# Nanobody variants against a DinB-like protein

A helix-borne tyrosine, hydrogen-bonded to both backbone and side chain of the nanobody's CDR3, marks the site studied on a DinB-like domain-containing protein from Bacteroidota. All structures and binding outcomes here are computed, and none has been measured.

Target sequence: MNLVHAPFYQGYVDLVKGDLEEELKHQISEISVLINNIPEEKWNNRYEKGKWSVAQVMQHCIDTERIMAFRALSLARGESAALPGFSENDYAAASEYSRQDKAKMAEEFYHLRKSHLSLFQSMPEKILKKEGEADGHAISISSLWYIIAGHWKHHQKVLKERYF

Starting nanobody: EVQLLESGGGEVQPGGSLRLSCAASGFTFSSFDMHWYRQAPGKQREWVSTINKKGKIYYAESVKGRFTISRDNAKNTLYLQMSSLRAEDTAVYYCARPDDDFWEDLVWGQGTLVTVKP

A model of the two together, with the target as the first chain:
């Protein structure tokens, strides 16, 4: 499948080695296990001054998935306007009120990914090849789904290697 | 402290060649994908080329066949060999690497000016 995306997404896309649909499905249990293994006392830890807490990283992954899936929906539905970017730092700061409950965040992710998996499965190859513009860069719907999967893989690794 | 210092810019005639360098310090260079971007006067910064940490190379369509990206991990240096230069290649050229954690956030150098005379 031809993938169109900004070059800085290539690392995320490359992390998806196997079948994309199977990866999206597998992540449901994999990420749930990761969240359950995070000790409560570490939920607000940072590995270095100025870095995000574990809670902020997890919220960022959920927010990013919502935004990328919205872009996929919009392009699949024929939106021709360039789609906006977003500020990760502004979103992290604005969401402080919601990051205190690990169990609720895990529940949110589960339902979010189940919904997004259904959306992905509704898109035939012809739709997945469609392109648009987001955050000033050309992007294909297929790339948005690869980025969702790879972005989660990356941050799982960041959490395991730097926070734990 | 992470530093990226571009050099090698200058004036050149159409059809000419230049080699840009980016000296990197303050991080493990071989562990990062590296990018070249450029910004023409009055325009948005645009992607030119990428070489990933495993050596895989990507080019913007507008420079494919004319520009060659390379890296020397022993010297912590990124290169851009430019040939068959055109007036539309006039820009400030920046090297960039991904942030440690959020690869879509780029760390930029100061830039080096390339001017292709009419």
């Amino acid at each position: 499948m031809n993938l169109v995306h900004a070059p800085f997404y290539q690392g995320y896309v490359d992390l998806v080695k196997g079948d994309l649909e199977e990866e999206l499905k597998h992540q449901i249990s994999e990420i749930s296990v990761l969240i359950n293994n995070i000790p409560e006392e570490k939920w607000n830890n940072r590995y270095e001054k100025g870095k995000w807490s574990v809670a902020q990283v997890m919220q960022h992954c959920i927010d990013t998935e919502r935004i990328m899936a919205f872009r996929a929906l919009s392009l699949a539905r024929g939106e021709s306007a360039a789609l906006p970017g977003f500020s990760e730092n502004d979103y992290a700061a604005a969401s402080e009120y919601s990051r205190q409950d690990k169990a609720k965040m895990a529940e949110e992710f589960y339902h979010l990914r189940k919904s997004h998996l259904s959306l992905f499965q509704s898109m035939p190859e012809k739709i997945l090849k469609k392109e648009g513009e987001a955050d000033g860069h050309a992007i294909s719907i297929s790339s948005l789904w690869y980025i969702i999967a790879g972005h989660w893989k990356h941050h799982q690794k960041v959490l395991k290697e730097r926070y734990f | 402290e992470v530093q990226l210092l571009e050099s090698g810019g200058g004036e050149v005639q159409p059809g000419g060649s230049l080699r840009l360098s980016c000296a990197a310090s303050g991080f493990t260079f071989s562990s990062f994908d590296m990018h070249w971007y450029r910004q023409a006067p009055g325009k948005q910064r645009e992607w030119v080329s990428t070489i990933n940490k495993k050596g895989k190379i990507y080019y913007a369509e507008s420079v494919k066949g004319r520009f060659t990206i390379s890296r020397d991990n022993a010297k912590n240096t990124l290169y851009l060999q430019m040939s068959s230069l055109r007036a539309e290649d006039t820009a400030v050229y920046y090297c960039a690497r991904p942030d440690d954690d959020f690869w879509e956030d780029l760390v930029w150098g100061q830039g080096t000016l390339v001017t292709v005379k009419p």

Residues are numbered sequentially along each chain, not by an antibody scheme. The tyrosine is target Y12. Binder residues 100 to 106 in CDR3 form most of the starting interface, while binder H35, W47 and Y58 lie against target P7 or Q10. Each variant is built on and compared with the running best, initially the starting design.

Variant 1. E104P replaces a CDR3 glutamate that rests on target F8 and Y12, hydrogen-bonds to Y12 and lies near the like-charged E88. The variant is predicted to bind far worse and is dropped. No reliable pose emerges. Proline cannot make the side-chain hydrogen bond and may also distort the loop.

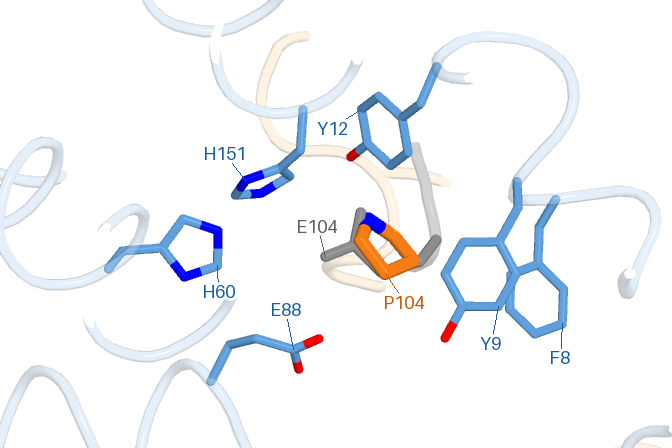
E104P is shown with target F8, Y12 and E88, with the old side chain gray, the new one orange and target residues blue. In every panel, a dashed line is a polar contact in that particular model; the description keeps to bonds found in a majority of the models.

Variant 2. F102T/L106F changes a CDR3 phenylalanine lying against target W52, H60 and H155, and a leucine touching target F8. Predicted binding is far better, and this becomes the running best. T102 only grazes its surroundings, while F106 keeps the F8 contact. Binder Y58 reaches target P7 and binder D105 hydrogen-bonds to target N89, although binder D101 loses target K51 and binder W103 loses target L15. Less crowding at 102 or aromatic packing at 106 could explain the gain.

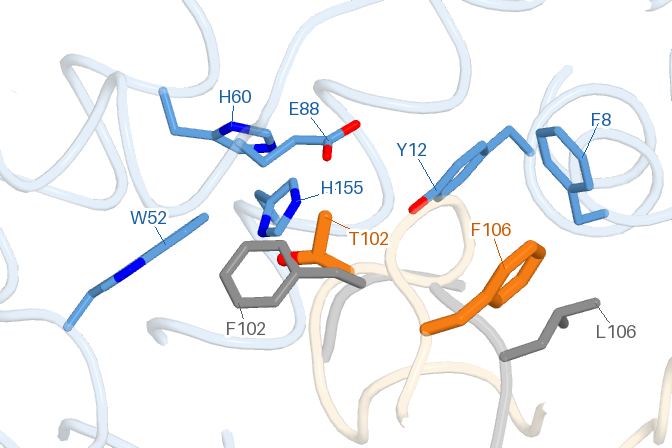
F102T/L106F is shown with target F8, W52, H60 and H155.

Variant 3. D100W replaces a CDR3 aspartate that forms a salt bridge with target K51 and a backbone hydrogen bond to R162. It is predicted to bind far worse and is set aside. The model cannot place the binder with confidence; lost charge pairing and added bulk are both plausible causes.

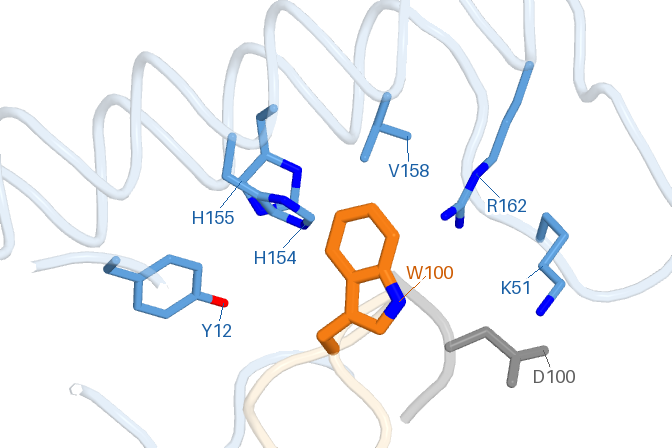
D100W is laid onto the earlier design's pose beside target K51, V158 and R162.

Variant 4. F106T puts a small polar residue in place of the CDR3 ring touching target F8. Modelled binding is far worse, so F106 stays. No dependable pose results, but threonine probably offers too little nonpolar surface to cover F8.

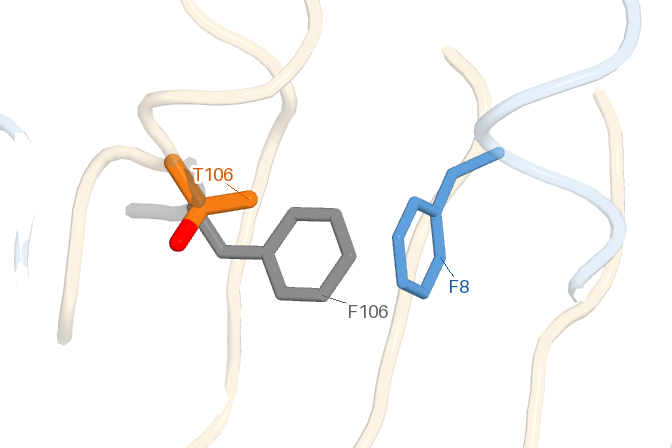
F106T is shown with target F8.

Variant 5. T102F/W103F alters the lightly engaged threonine and its neighbor, a tryptophan that lies against target G11, Y12 and H154 and makes a backbone hydrogen bond to Y12. The pair is predicted to bind far worse and is not kept. F102 regains target W52, H60 and H155, and F103 retains the tryptophan's partners, but binder D105 loses its bond to target N89. These contacts do little to explain so large a decline.

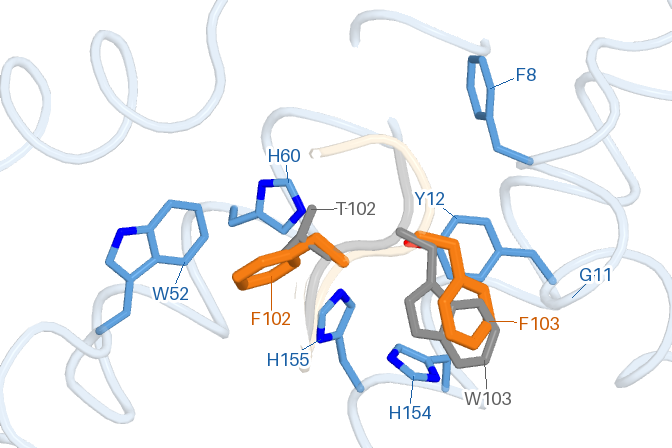
T102F/W103F is shown with target Y12, W52, H60, H154 and H155.

Variant 6. F32Y/T102Y/W103F changes the same CDR3 pair, plus a CDR1 residue with no consistent target contact. The prediction is for far worse binding, and the running best stands. The binder's placement is uncertain. As in variant 5, a ring at 102, a smaller ring at 103, or both may be responsible.

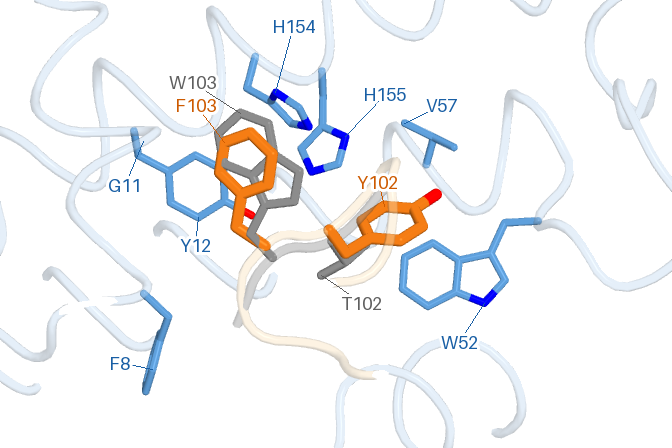
T102Y/W103F is shown with target Y12, W52, V57, H154 and H155.

Variant 7. Y58W/T102S enlarges the CDR2 ring on target P7 and trims the threonine that brushes target Y12, W52, H60, E88 and H155. The variant is predicted to bind about as well, and neither mutation is retained. W58 still covers P7, S102 remains loosely engaged, and binder E104 gains contact with target E88. Both positions appear to tolerate conservative changes.

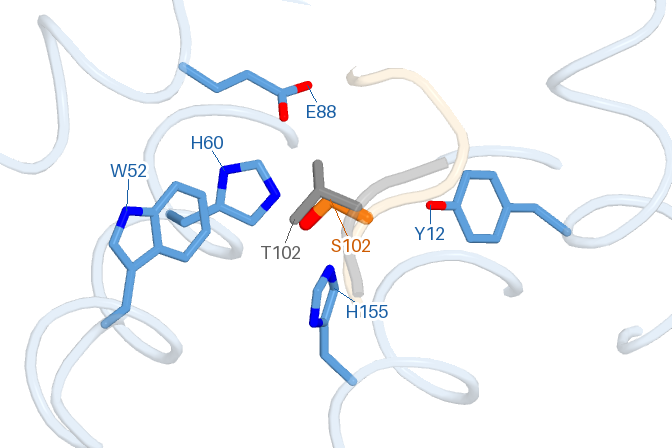
T102S is shown with target W52, H60, E88 and H155.

Variant 8. D101Q/W103F alters the tryptophan on target G11, Y12 and H154 together with the preceding aspartate. That aspartate touches target Y47 and V158, hydrogen-bonds to Y47, makes a backbone bond to H154 and forms a salt bridge with R162. Far worse binding is predicted, and the pair is dropped. No trustworthy pose is obtained. Losing the charge beside R162 may contribute, though its effect cannot be separated from that of W103F.

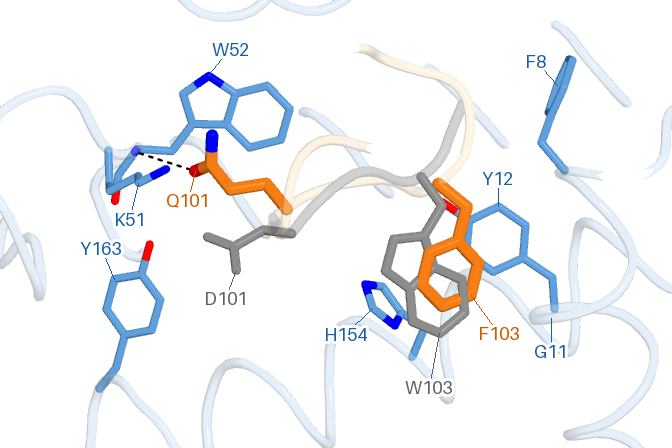
D101Q/W103F is shown with target G11, Y12, K51 and H154.

Variant 9. Y58F/D100S/D105I changes the ring on target P7, the aspartate paired with target K51, and a CDR3 aspartate that hydrogen-bonds to target N89 close to the acidic E88. The combination is predicted to bind better and becomes the running best. F58 stays on P7, S100 hydrogen-bonds to K51, and I105 lies against target W52 and E88. Binder D101 now pairs with K51, while binder T102 and E104 settle against target H155 and E88, respectively. Trading charge repulsion for nonpolar contact at 105 is a plausible cause, but it is not isolated.

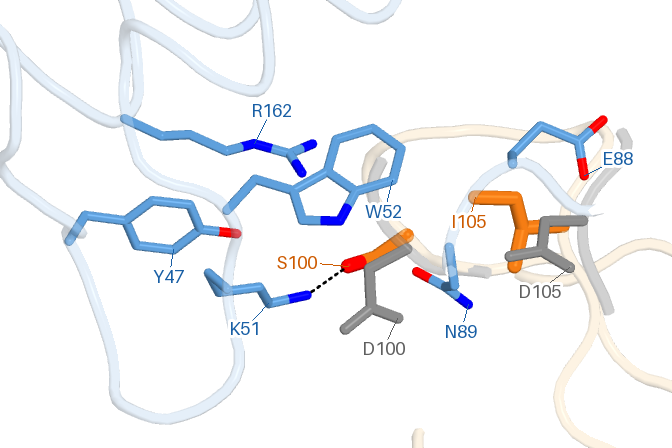
D100S/D105I is shown with target K51, W52, E88, N89 and R162.

Variant 10. H35Y/E104V replaces a CDR1 histidine that grazes target F8, and the glutamate that now touches target F8, Y12 and E88 and hydrogen-bonds to Y12 and H151. Computed binding is far worse, and both mutations are discarded. The pose is unresolved. Valine cannot make the glutamate's side-chain hydrogen bonds, although the larger residue at 35 may also interfere.

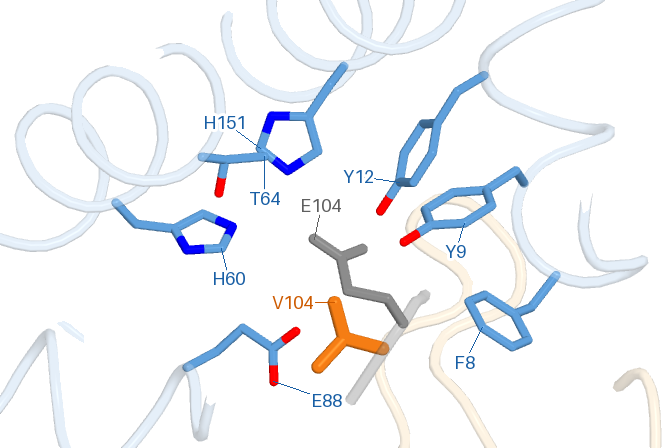
E104V is laid onto the earlier design's pose beside target F8, Y12, E88 and H151.

Variant 11. W103R substitutes a flexible cation for the tryptophan against target G11, Y12 and H154. This mutation is predicted to bind far worse, so W103 remains. Arginine keeps G11, Y12 and the backbone hydrogen bond but loses H154. The broad indole ring probably spans these helical residues in a way that a narrow, charged chain cannot.

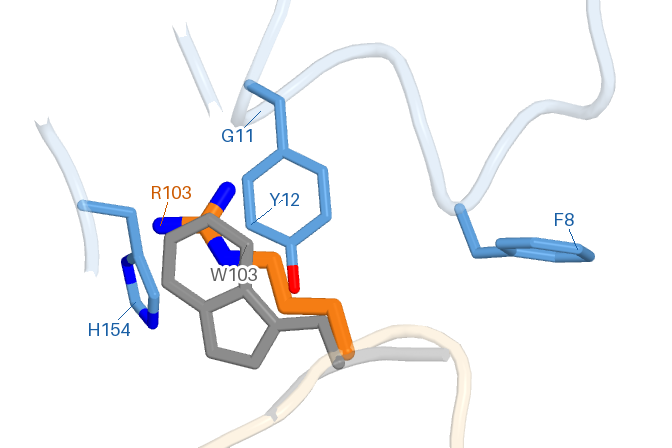
W103R is shown with target F8, G11, Y12 and H154.

Variant 12. F106T removes the ring on target F8, this time from variant 9. Predicted binding is again far worse, and the running best is unchanged. The binder shifts: its T106 meets target N89, and its framework Q44 and W47 find target P84, F8 and D135. Binder S100 loses its bonds to target K51 and R162, as binder W103 does to target Y12. A hydrophobic residue on F8 therefore seems to help hold CDR3 in register.

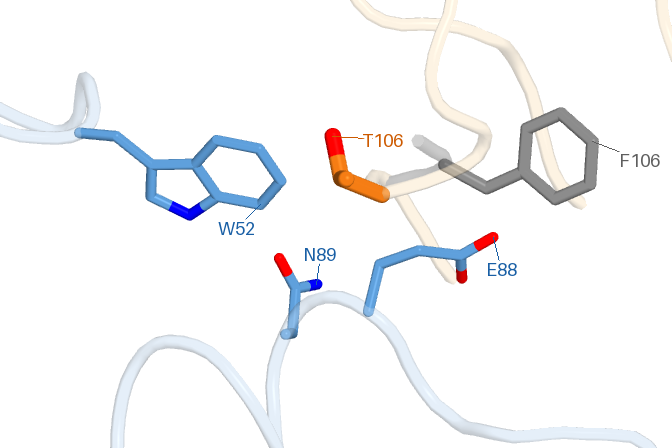
F106T is shown with target W52, E88 and N89, with the old binder laid onto the new pose.

Variant 13. S100Q/I105V lengthens the residue bonded to target K51 and R162 and shortens the one against target W52 and E88. Predicted binding is essentially unchanged, and variant 9 remains the running best. Q100 simply rests on R162, V105 keeps only E88, and binder D101 loses its salt bridge to K51. The contacts do not explain why these losses cost so little.

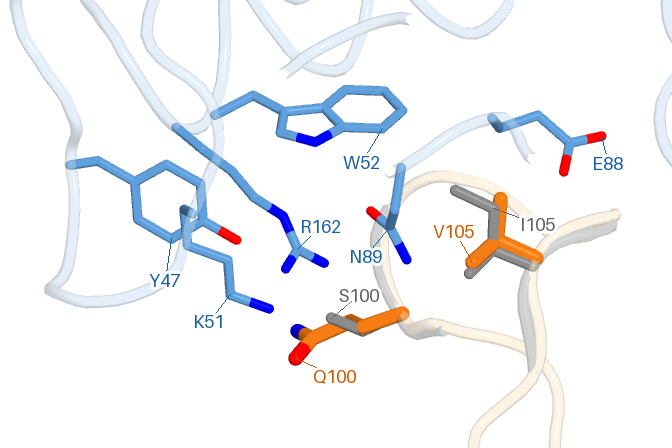
S100Q/I105V is shown with target K51, W52, E88 and R162.

Variant 14. T102F/E104P replaces the threonine against target H60 and H155 and the glutamate bonded to target Y12 and H151. The variant is predicted to bind far worse and goes no further. It yields no convincing pose. Variant 1 suggests that proline alone could account for this, leaving the role of F102 uncertain.

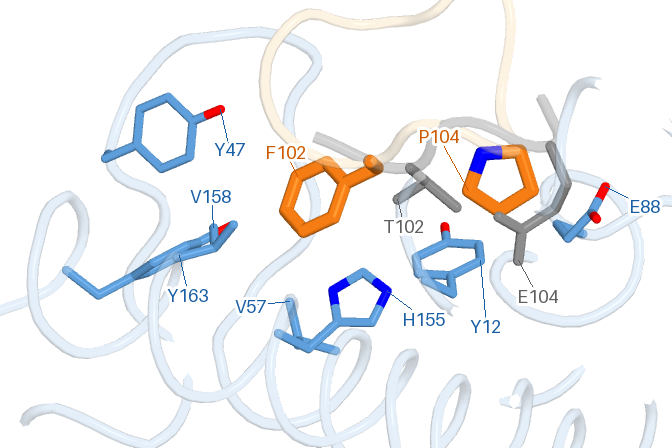
T102F/E104P is shown with target Y12, V57, E88 and H155.

Variant 15. F58L/D101Y/T102Y changes the ring on target P7, the aspartate paired with target K51 and R162, and the threonine against target H60 and H155. Binding is expected to be far worse, and none is carried forward. L58 still touches P7, and Y102 contacts target W52, V57, H60 and H155. Y101 hydrogen-bonds to R162 but lacks the salt bridges and the hydrogen bond to target Y47, while binder S100 loses its bonds to K51 and R162. Added bulk apparently fails to compensate for the disrupted polar network.

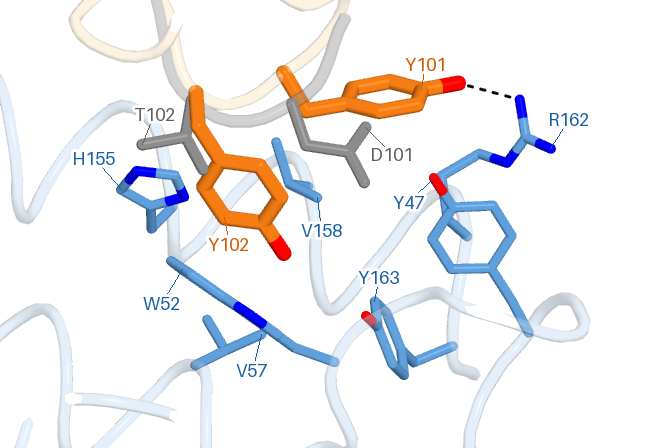
D101Y/T102Y is shown with target Y47, W52, V57, H155 and R162.

Variant 16. S100D returns aspartate to a position where serine hydrogen-bonds to target K51 and makes a backbone bond to R162. It is predicted to bind better and becomes the running best. D100 keeps the backbone bond and takes over the K51 salt bridge from binder D101. An extra acid likely suits this basic patch, which implies that the gain in variant 9 comes from Y58F, D105I or both.

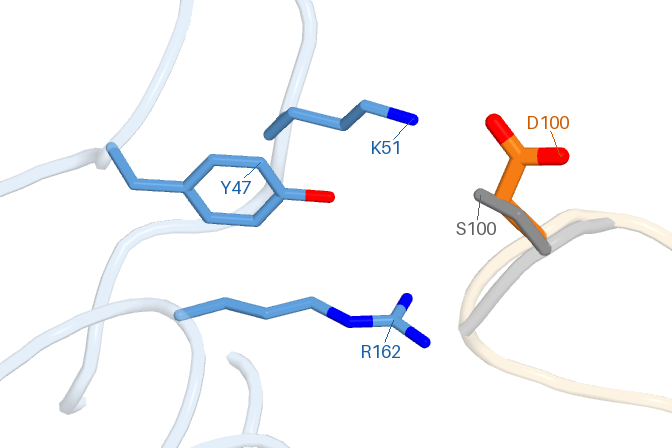
S100D is shown with target Y47, K51 and R162.

The best design overall is variant 16, which differs from the start by Y58F/F102T/D105I/L106F. It is predicted to bind far better than the start, with a confidently modelled interface.

Final sequence: EVQLLESGGGEVQPGGSLRLSCAASGFTFSSFDMHWYRQAPGKQREWVSTINKKGKIFYAESVKGRFTISRDNAKNTLYLQMSSLRAEDTAVYYCARPDDDTWEIFVWGQGTLVTVKP

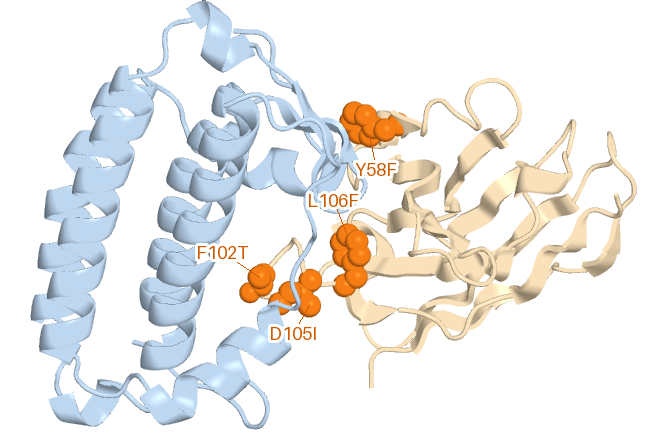
The final complex is shown with the target pale blue, the binder pale orange and side chains that differ from the start as orange spheres.

The predictions favor an interface carried by CDR3. Aspartates at binder positions 100 and 101 face target Y47, K51 and R162, a tryptophan at 103 spans target G11, Y12 and H154, and a glutamate at 104 bonds to target Y12 and H151. A phenylalanine at 106 covers target F8. Evidence from combined mutations also favors a small residue at 102 beside target H60 and H155, a branched nonpolar residue at 105 beside target E88, and an aromatic ring at CDR2 position 58 on target P7.

The predictions disfavor tryptophan at binder position 100, arginine at 103, proline at 104 and threonine at 106. Rings at 102, phenylalanine at 103, valine at 104 and loss of the acid at 101 also look unfavorable, although each is tested only alongside other mutations.